# Shaping a Minibinder Against Ferrous Iron Transport Protein A

The target, ferrous iron transport protein A from Bacillota: MYDNLTSLSSLSLGKVGKIKSLQCDGMLRRRMLDLGLIDDTVIEALYKSPSGDPTAYYVRGAVIAIRSEEAEKILVELN

The starting binder, a 72-residue minibinder: HDKDKYITAIARIEKEGDLWALNIDLIFHEGDEEWVMPMSARRDTKAEVEAFLSDNLLLVAGDDLEGVVLYQ

Co-folded model of the target and the binder:
């Protein structure tokens, strides 16, 4: 059963995933790694802005905002 | 270049024990309305939280960022 992988942009508010892959390269990838979006790291979707984008996430003790365009490039494993 | 939609930020960097704390109020402006998305991080060095601030603002706000006020 391998259908528990999804993009971070599809993670519902209040749900937790585990980062498995960054589907990006170059400066975007470097920035994501600097923010702590590292393989096997737990990430939780907290809340969305009033307009619905970006979404705030809890990851490695930080609360960071990520736009859906970038979040769809982050693959997470659900439980 | 929609001047009635833009983002500003208020950031505070403070030392907390052996860590450096960053707190950011990301302020979305749309017409007459404002709302705030709080962000935060803690890192071992001041340089790390300064880099976190820069990387996060560039990632989330990009060209919509009109100003940052930093308290440290």
């Amino acid at each position: 059963m391998y259908d528990n992988l999804t993009s971070l942009s599809s993670l519902s508010l209040g749900k937790v995933g585990k980062i498995k892959s960054l589907q990006c390269d170059g400066m975007l990838r470097r920035r994501m790694l600097d923010l702590g979006l590292i393989d096997d790291t737990v990430i939780e979707a907290l809340y969305k802005s009033p307009s619905g984008d970006p979404t705030a996430y809890y990851v490695r003790g930080a609360v960071i905002a990520i736009r859906s365009e970038e979040a769809e490039k982050i693959l997470v494993e659900l439980n | 270049h929609d001047k009635d939609k833009y983002i500003t930020a208020i950031a505070r960097i403070e030392k907390e024990g052996d860590l450096w704390a960053l707190n950011i109020d990301l302020i979305f402006h749309e017409g007459d309305e404002e709302w705030v998305m709080p962000m935060s991080a803690r890192r071992d060095t001041k340089a790390e939280v300064e880099a976190f601030l820069s990387d996060n603002l560039l990632l989330v706000a990009g060209d919509d960022l009109e100003g940052v006020v930093l308290y440290q």

The site on the target had a strand side and a helical side. The binder's third strand ran along target residues A62 to A65, with a backbone hydrogen bond between binder S40 and target V63. Binder W35 and M37 extended the contact over the target's Y47 to A56 region. Alongside, the binder's first helix laid F52 and N56 against target L35 and I64 and passed the target's charged R31 and D34.

All structures here were computed, and every verdict on binding came from a prediction of the interface, not a measurement. Each design was made from the best one so far, called the template, and compared with it.

## The helix end and the central strand

The first design, L58V/L59K, was predicted to be very harmful. In the template, binder L58 rested on target R31, while L59 lay against target E70 and hydrogen-bonded through its backbone to target R67. The mutant could not be placed reliably on the target. Losing the leucines' nonpolar surface may have mattered, as may bringing a lysine near the target's arginines, but the two mutations could not be judged separately.

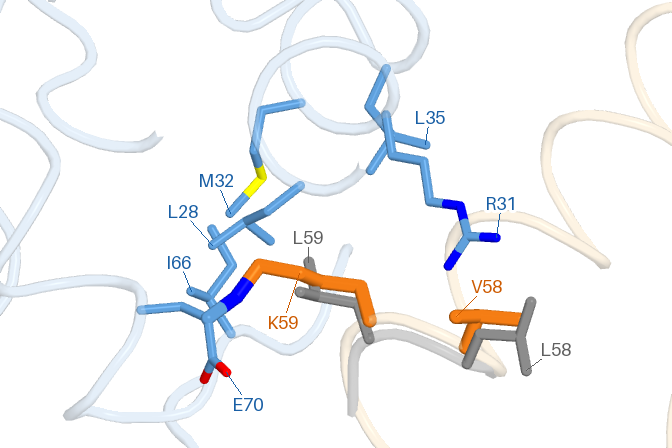
L58V/L59K, with old side chains in gray, new ones in orange, and target residues including R31, L35 and E70 in blue. These views use one predicted model apiece and draw its polar contacts as dashes; a bond that most other predictions lack is treated as absent in the text.

M39L, in the binder's third strand, was predicted to strengthen binding greatly. Methionine had touched target I64 and A65. Leucine kept those contacts and added V63, the target residue paired with binder S40. Its compact, forked side chain probably fitted this nonpolar stretch more closely than the flexible methionine did. This design became the template.

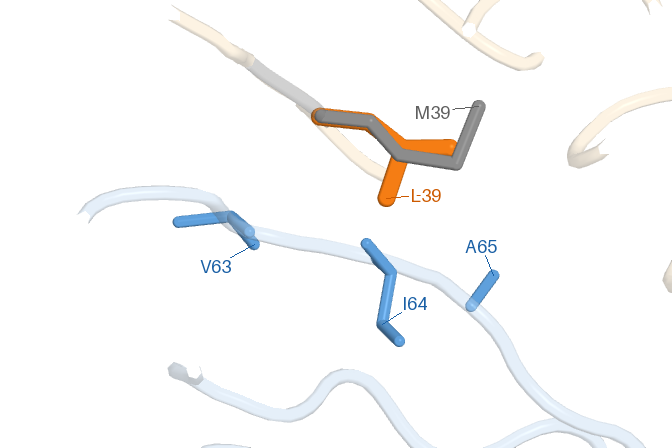
M39L beside target V63, I64 and A65.

With L39T, the modelled interface deteriorated sharply. Threonine still met target V63 and I64 but no longer reached A65, and binder N56 lost its hydrogen bond to the backbone of that same alanine. A shorter, partly polar side chain apparently filled the space poorly, with effects that spread to the helix. Leucine was retained.

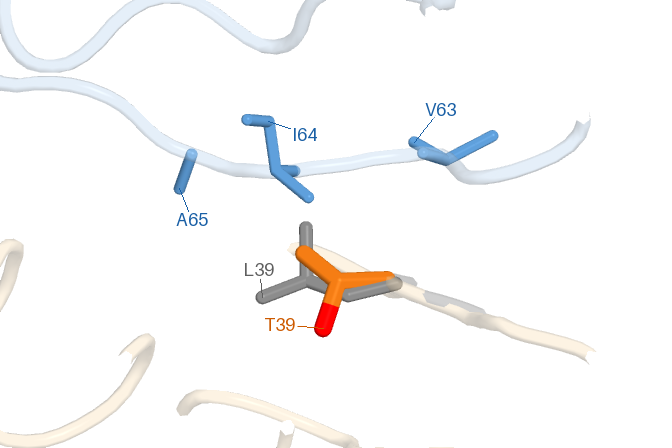
L39T with target V63, I64 and A65.

A41M, two residues along the strand, was expected to be a weaker binder. Alanine had only grazed target A62, and methionine made fuller contact with it. However, binder F52 lost its own contact with A62, and binder D55 no longer packed against target R31 and L35. The added bulk seemed to gain its place at the helix's expense, and it was not kept.

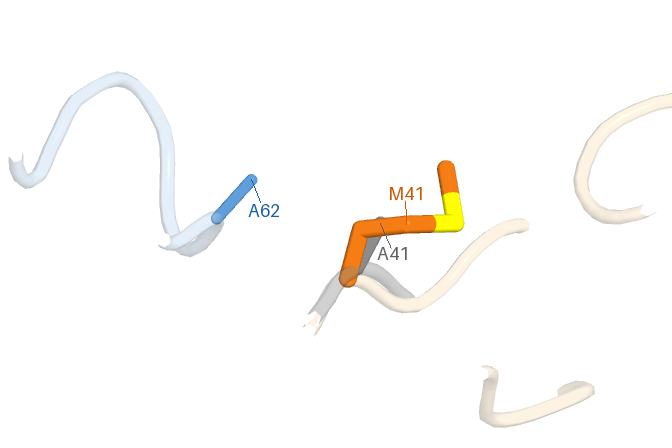
A41M next to target A62.

L39I was predicted to impair binding severely. Like leucine, isoleucine touched target V63, I64 and A65, so the contacts did not explain the loss. Shape was a possible cause: isoleucine, like threonine, branches at the carbon next to the backbone, which changes where its bulk can lie. The template kept L39.

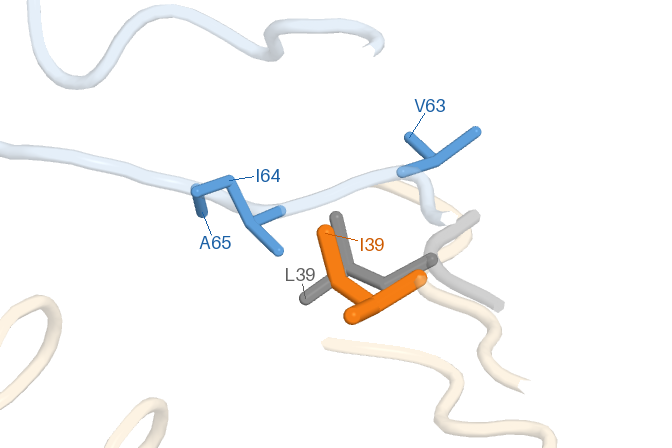
L39I against target V63, I64 and A65.

## The helix face and the adjoining strand

V60W, in the binder's first helix, was predicted to be harmful. Valine had contacted target P54 and A65. Tryptophan stayed on A65 and hydrogen-bonded to its backbone, but left P54. Although binder L59 picked up target M32, binder N56 lost its bond to A65 and binder D55 its packing against target R31. The large ring probably disturbed the seating of the helix, and valine stayed.

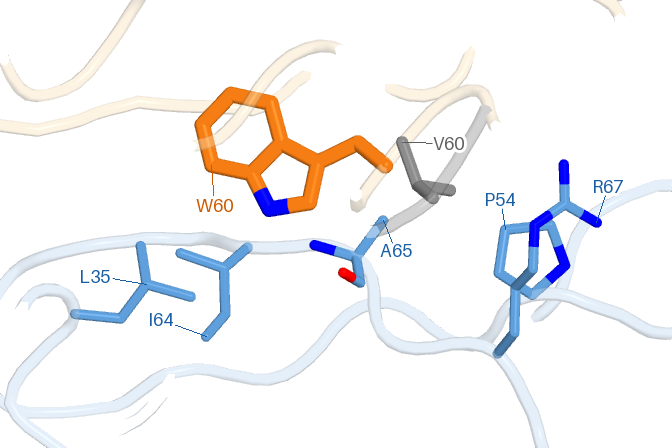
V60W among target L35, P54, I64, A65 and R67.

Back on the strand, L39A was expected to be a much weaker binder. Where leucine had covered target V63, I64 and A65, alanine scarcely reached V63. A new backbone hydrogen bond between binder L59 and target R67 did not compensate. A lone methyl group most likely left the center of the interface underfilled, and the mutation was dropped.

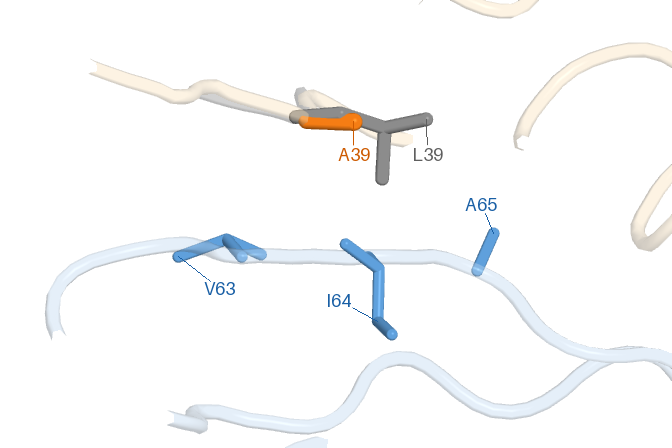
L39A facing target V63, I64 and A65.

D55W was predicted to weaken binding. In the template, this helix aspartate lay against target R31, D34 and L35, forming a salt bridge with R31 while sitting near the like charge of D34. Tryptophan kept the same neighbors and hydrogen-bonded to D34, but gave up the salt bridge. Relief from repulsion was evidently not enough, perhaps because so large a ring suited this charged patch poorly. The template was unchanged.

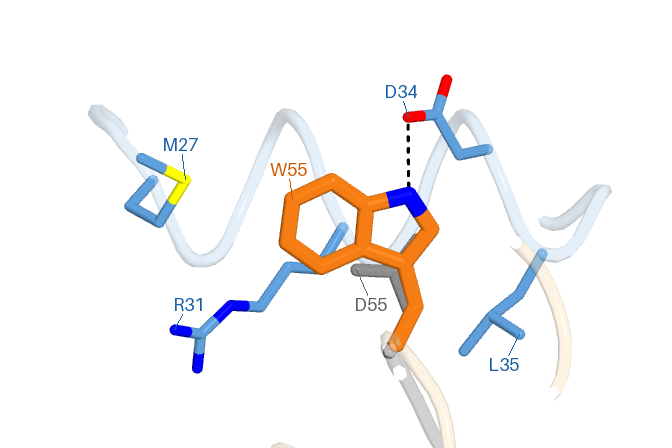
D55W with target M27, R31, D34 and L35.

The strand double mutation L39P/A41R was predicted to be highly harmful. Binder L39 had rested on target V63 to A65, with A41 just brushing target A62, but no dependable binding arrangement emerged for the mutant. Proline lacks a backbone amide hydrogen and tends to distort strands, while arginine adds bulk and charge. Either could have been responsible, and neither was carried forward.

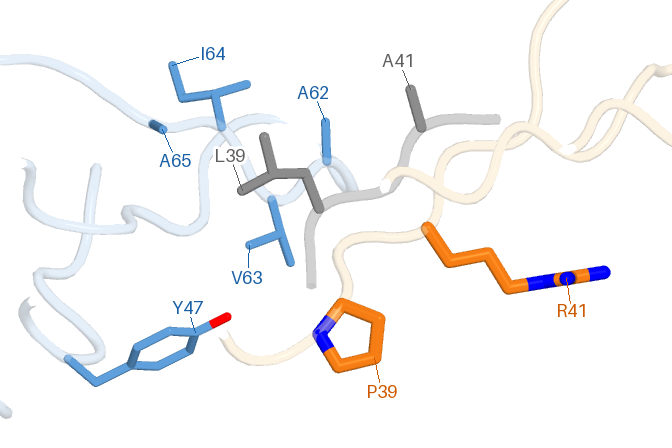
L39P/A41R laid onto the template's pose, with target Y47 and A62 to A65.

A41N was predicted to impair binding. Asparagine made firmer contact with target A62 than alanine had, and binder M37 gained target K48, so the contacts offered no clear cause. Taken with A41M, the result suggested that position 41 preferred a small side chain to a larger one, whether polar or nonpolar. Alanine remained.

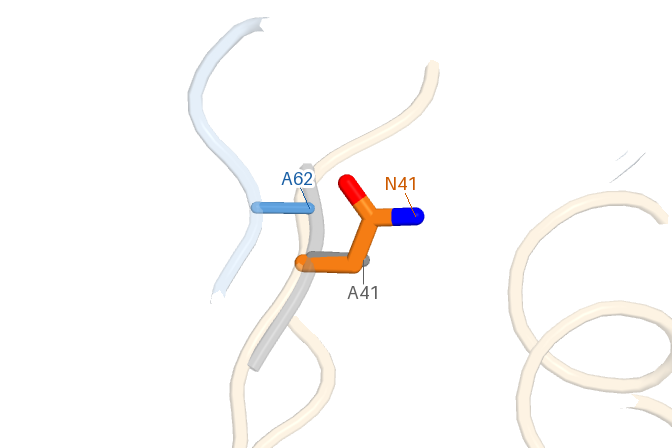
A41N beside target A62.

M37V/D55E was expected to be a far weaker binder. In the template, M37 spread across target Y47, S49, P54 and A56, and D55 paired with target R31. The mutant's placement was too uncertain for its contacts to be read. Valine may have been too short to span the methionine's patch, or glutamate may have held its charge less favorably near target D34. Both mutations were discarded.

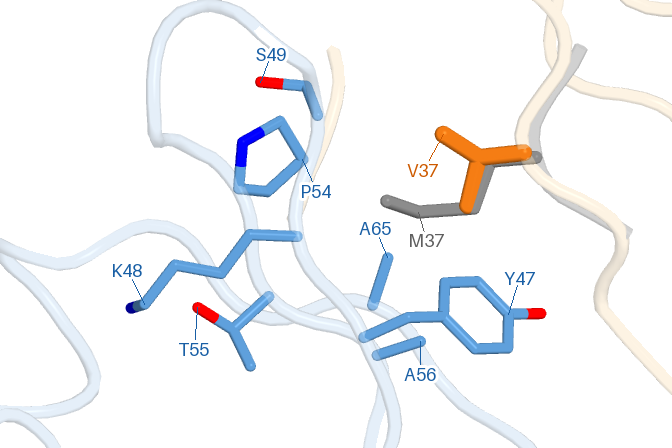
M37V, from the M37V/D55E design, with target residues including Y47, S49, P54 and A56.

## The polar positions of the helix

The modelled interface deteriorated with N56D. Aspartate preserved the asparagine's contacts with target L35 and I64 and a hydrogen bond to the target's A65 backbone, and binder M37 gained target K48. Because the two side chains are nearly alike in shape, the likely cost was that of placing a negative charge against nonpolar residues. The mutation was not adopted.

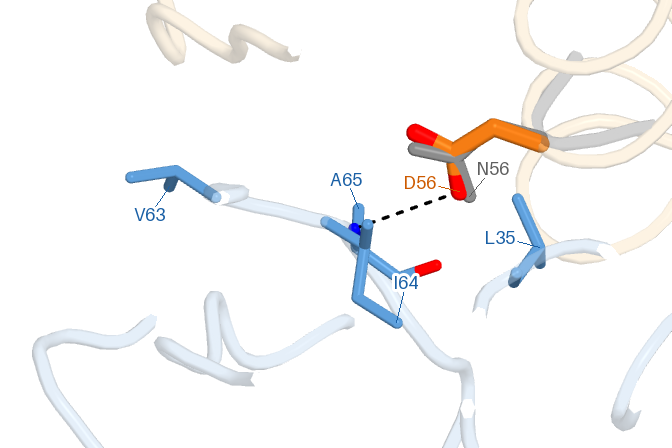
N56D among target L35, V63, I64 and A65.

D55A/L58E was predicted to improve binding. Alanine at 55 still touched target R31 and L35, losing the salt bridge but also the negative charge near target D34. Glutamate at 58 lay against R31, as leucine had, and formed a salt bridge with it. In effect, the acidic partner of R31 moved about one helical turn, which plausibly kept the attraction while easing the repulsion. Neither mutation was tested alone, and both entered the new template.

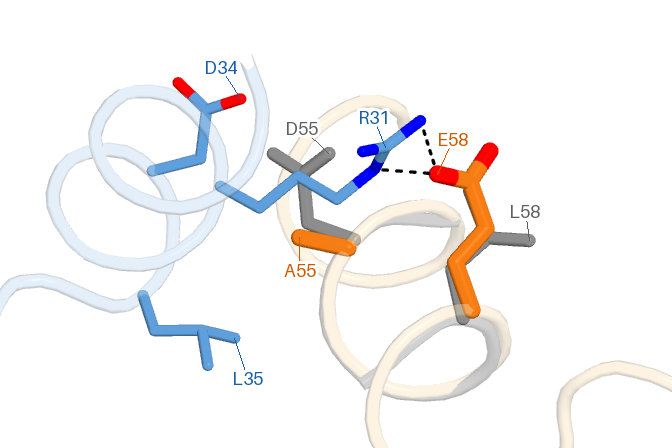
D55A/L58E with target R31, D34 and L35.

A41L/N56L was predicted to weaken binding greatly. Leucine at 41 made the contact with target A62 that alanine had hardly made. Leucine at 56 touched target L35 and A65, but lost the asparagine's contact with I64 and its hydrogen bond to the A65 backbone, which a hydrocarbon side chain cannot form. Since enlarging position 41 had already been unfavorable, both mutations may have contributed. Neither was kept.

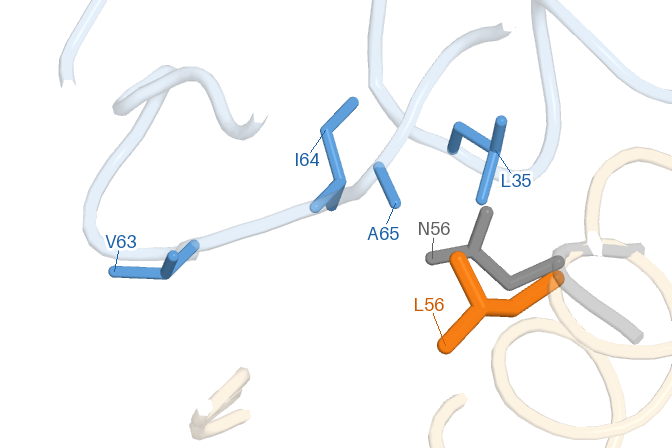
N56L, from the A41L/N56L design, with target L35, V63, I64 and A65.

A51R was predicted to be harmless, though it brought no gain. Alanine had been almost out of reach of target D34, whereas arginine lay against it. The opposite charges formed no salt bridge in the model, and a flexible contact at the rim was probably worth little. The template kept A51.

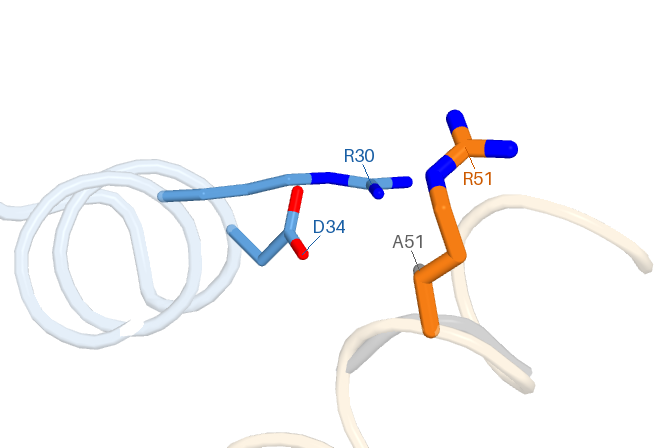
A51R near target R30 and D34.

With N56Q, the modelled interface improved. Glutamine retained the contact with target L35 and the hydrogen bond to the target's A65 backbone, while its packing shifted from I64 to A65. The extra methylene may have let the amide reach its partner more comfortably, without the charge of aspartate or the lost bond of leucine. This design became the template.

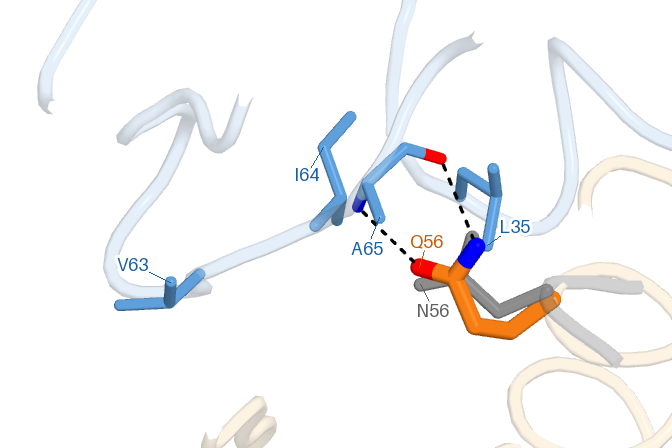
N56Q against target L35, V63, I64 and A65.

## The outer strand and the helix contacts

W35E, in the binder's third strand, was predicted to leave binding about the same. Tryptophan had covered target Y47, S49 and P50, while glutamate touched only P50. The ring's broader contact therefore seemed to add little, possibly because it lay at the edge of the site. The template was not replaced.

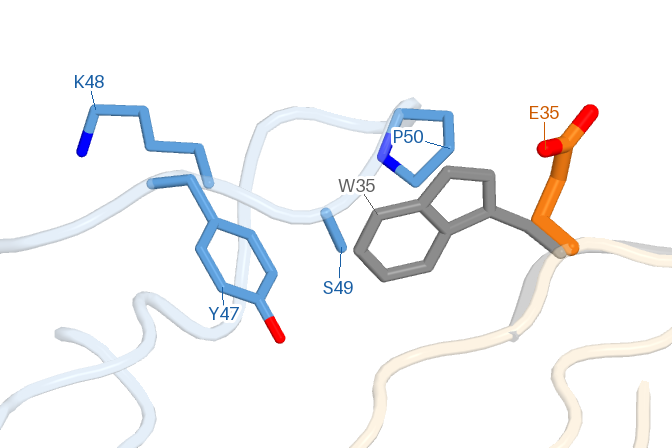
W35E beside target Y47, K48, S49 and P50.

W35S was likewise predicted to be harmless. Serine also kept target P50 and lost Y47 and S49. That aromatic, acidic and small polar side chains fared alike pointed to a tolerant position. With no advantage in changing it, binder W35 stayed.

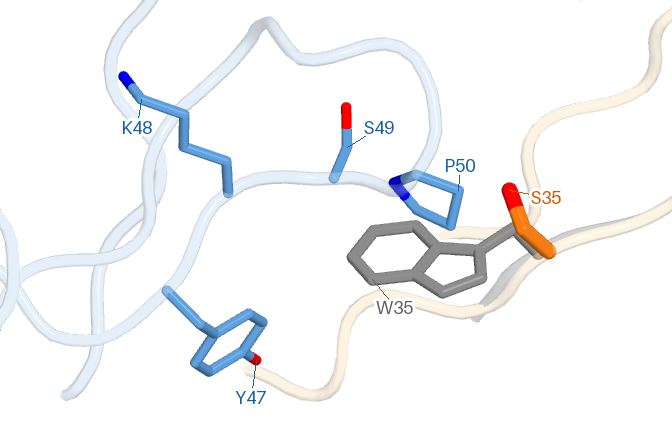
W35S beside target Y47, K48, S49 and P50.

Q56Y/L59K, in the helix, was predicted to impair binding severely. Tyrosine kept target L35 and a hydrogen bond to the A65 backbone, but packed against I64 in place of A65. Lysine left the leucine's partners, target R31 and L35, to touch M32, hydrogen-bond to the A65 backbone and form a salt bridge with E70.

The changes spread further. Binder A41 gained contact with target A62, and binder R42 and R43 hydrogen-bonded to the backbone of target G61 and R60, respectively. Meanwhile, binder A55 lost target R31, and binder V60 lost both target A65 and its backbone bond to target R67. The binder appeared to have shifted, trading helix packing for polar bonds of less value. L59K had also been part of the unfavorable first design, but was never isolated. The template stood.

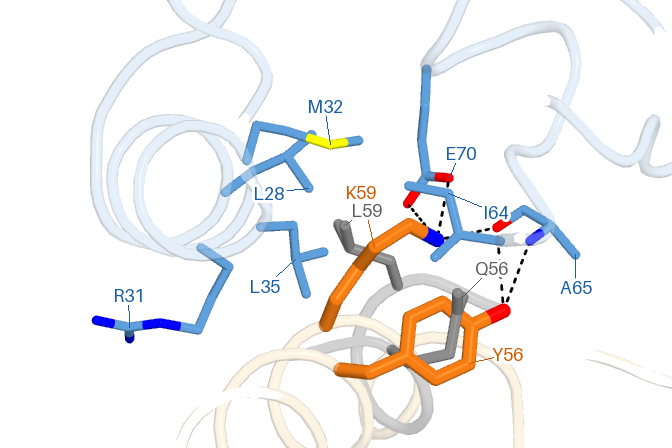
Q56Y/L59K with target residues including R31, M32, L35, I64, A65 and E70.

## The whole interface

The best design carried M39L/D55A/N56Q/L58E and was expected to be a much stronger binder than the starting one, with a confidently modelled interface.

Its sequence was: HDKDKYITAIARIEKEGDLWALNIDLIFHEGDEEWVMPLSARRDTKAEVEAFLSAQLELVAGDDLEGVVLYQ

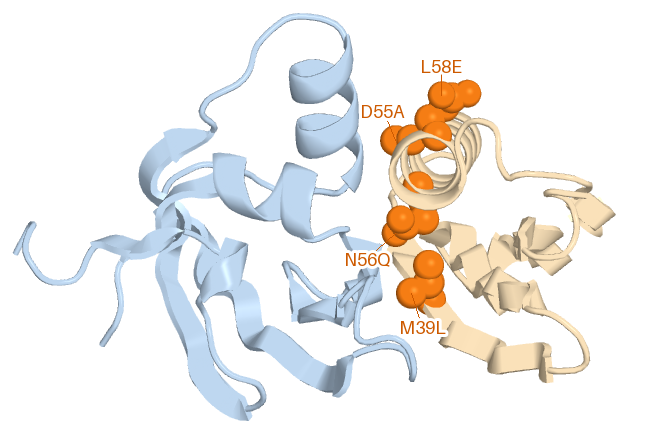
The final complex, with the target in pale blue, the binder in pale orange, and the side chains changed by M39L/D55A/N56Q/L58E as orange spheres.

The predictions favored a binder that paired its strand with target V63 through S40 and covered the nearby nonpolar surface. Binder position 39 called for leucine against target V63, I64 and A65, as methionine, isoleucine, threonine and alanine all fared much worse. Binder M37 spanned the patch around target Y47 and P54, and F52 covered target L35, A62 and I64, although neither position was tested on its own.

On the binder's helix, the predictions favored a neutral amide at 56, preferably glutamine, bonded to the target's A65 backbone. They also favored alanine at 55 together with glutamate at 58, which gave target R31 a salt bridge without a like charge beside target D34. Binder L59 and V60 completed the packing, while positions 35 and 51 tolerated the substitutions tried.

The changes to avoid, by these predictions, were larger side chains at binder position 41, tryptophan at 55 or 60, a negative charge at 56, and replacement of the leucine at 39.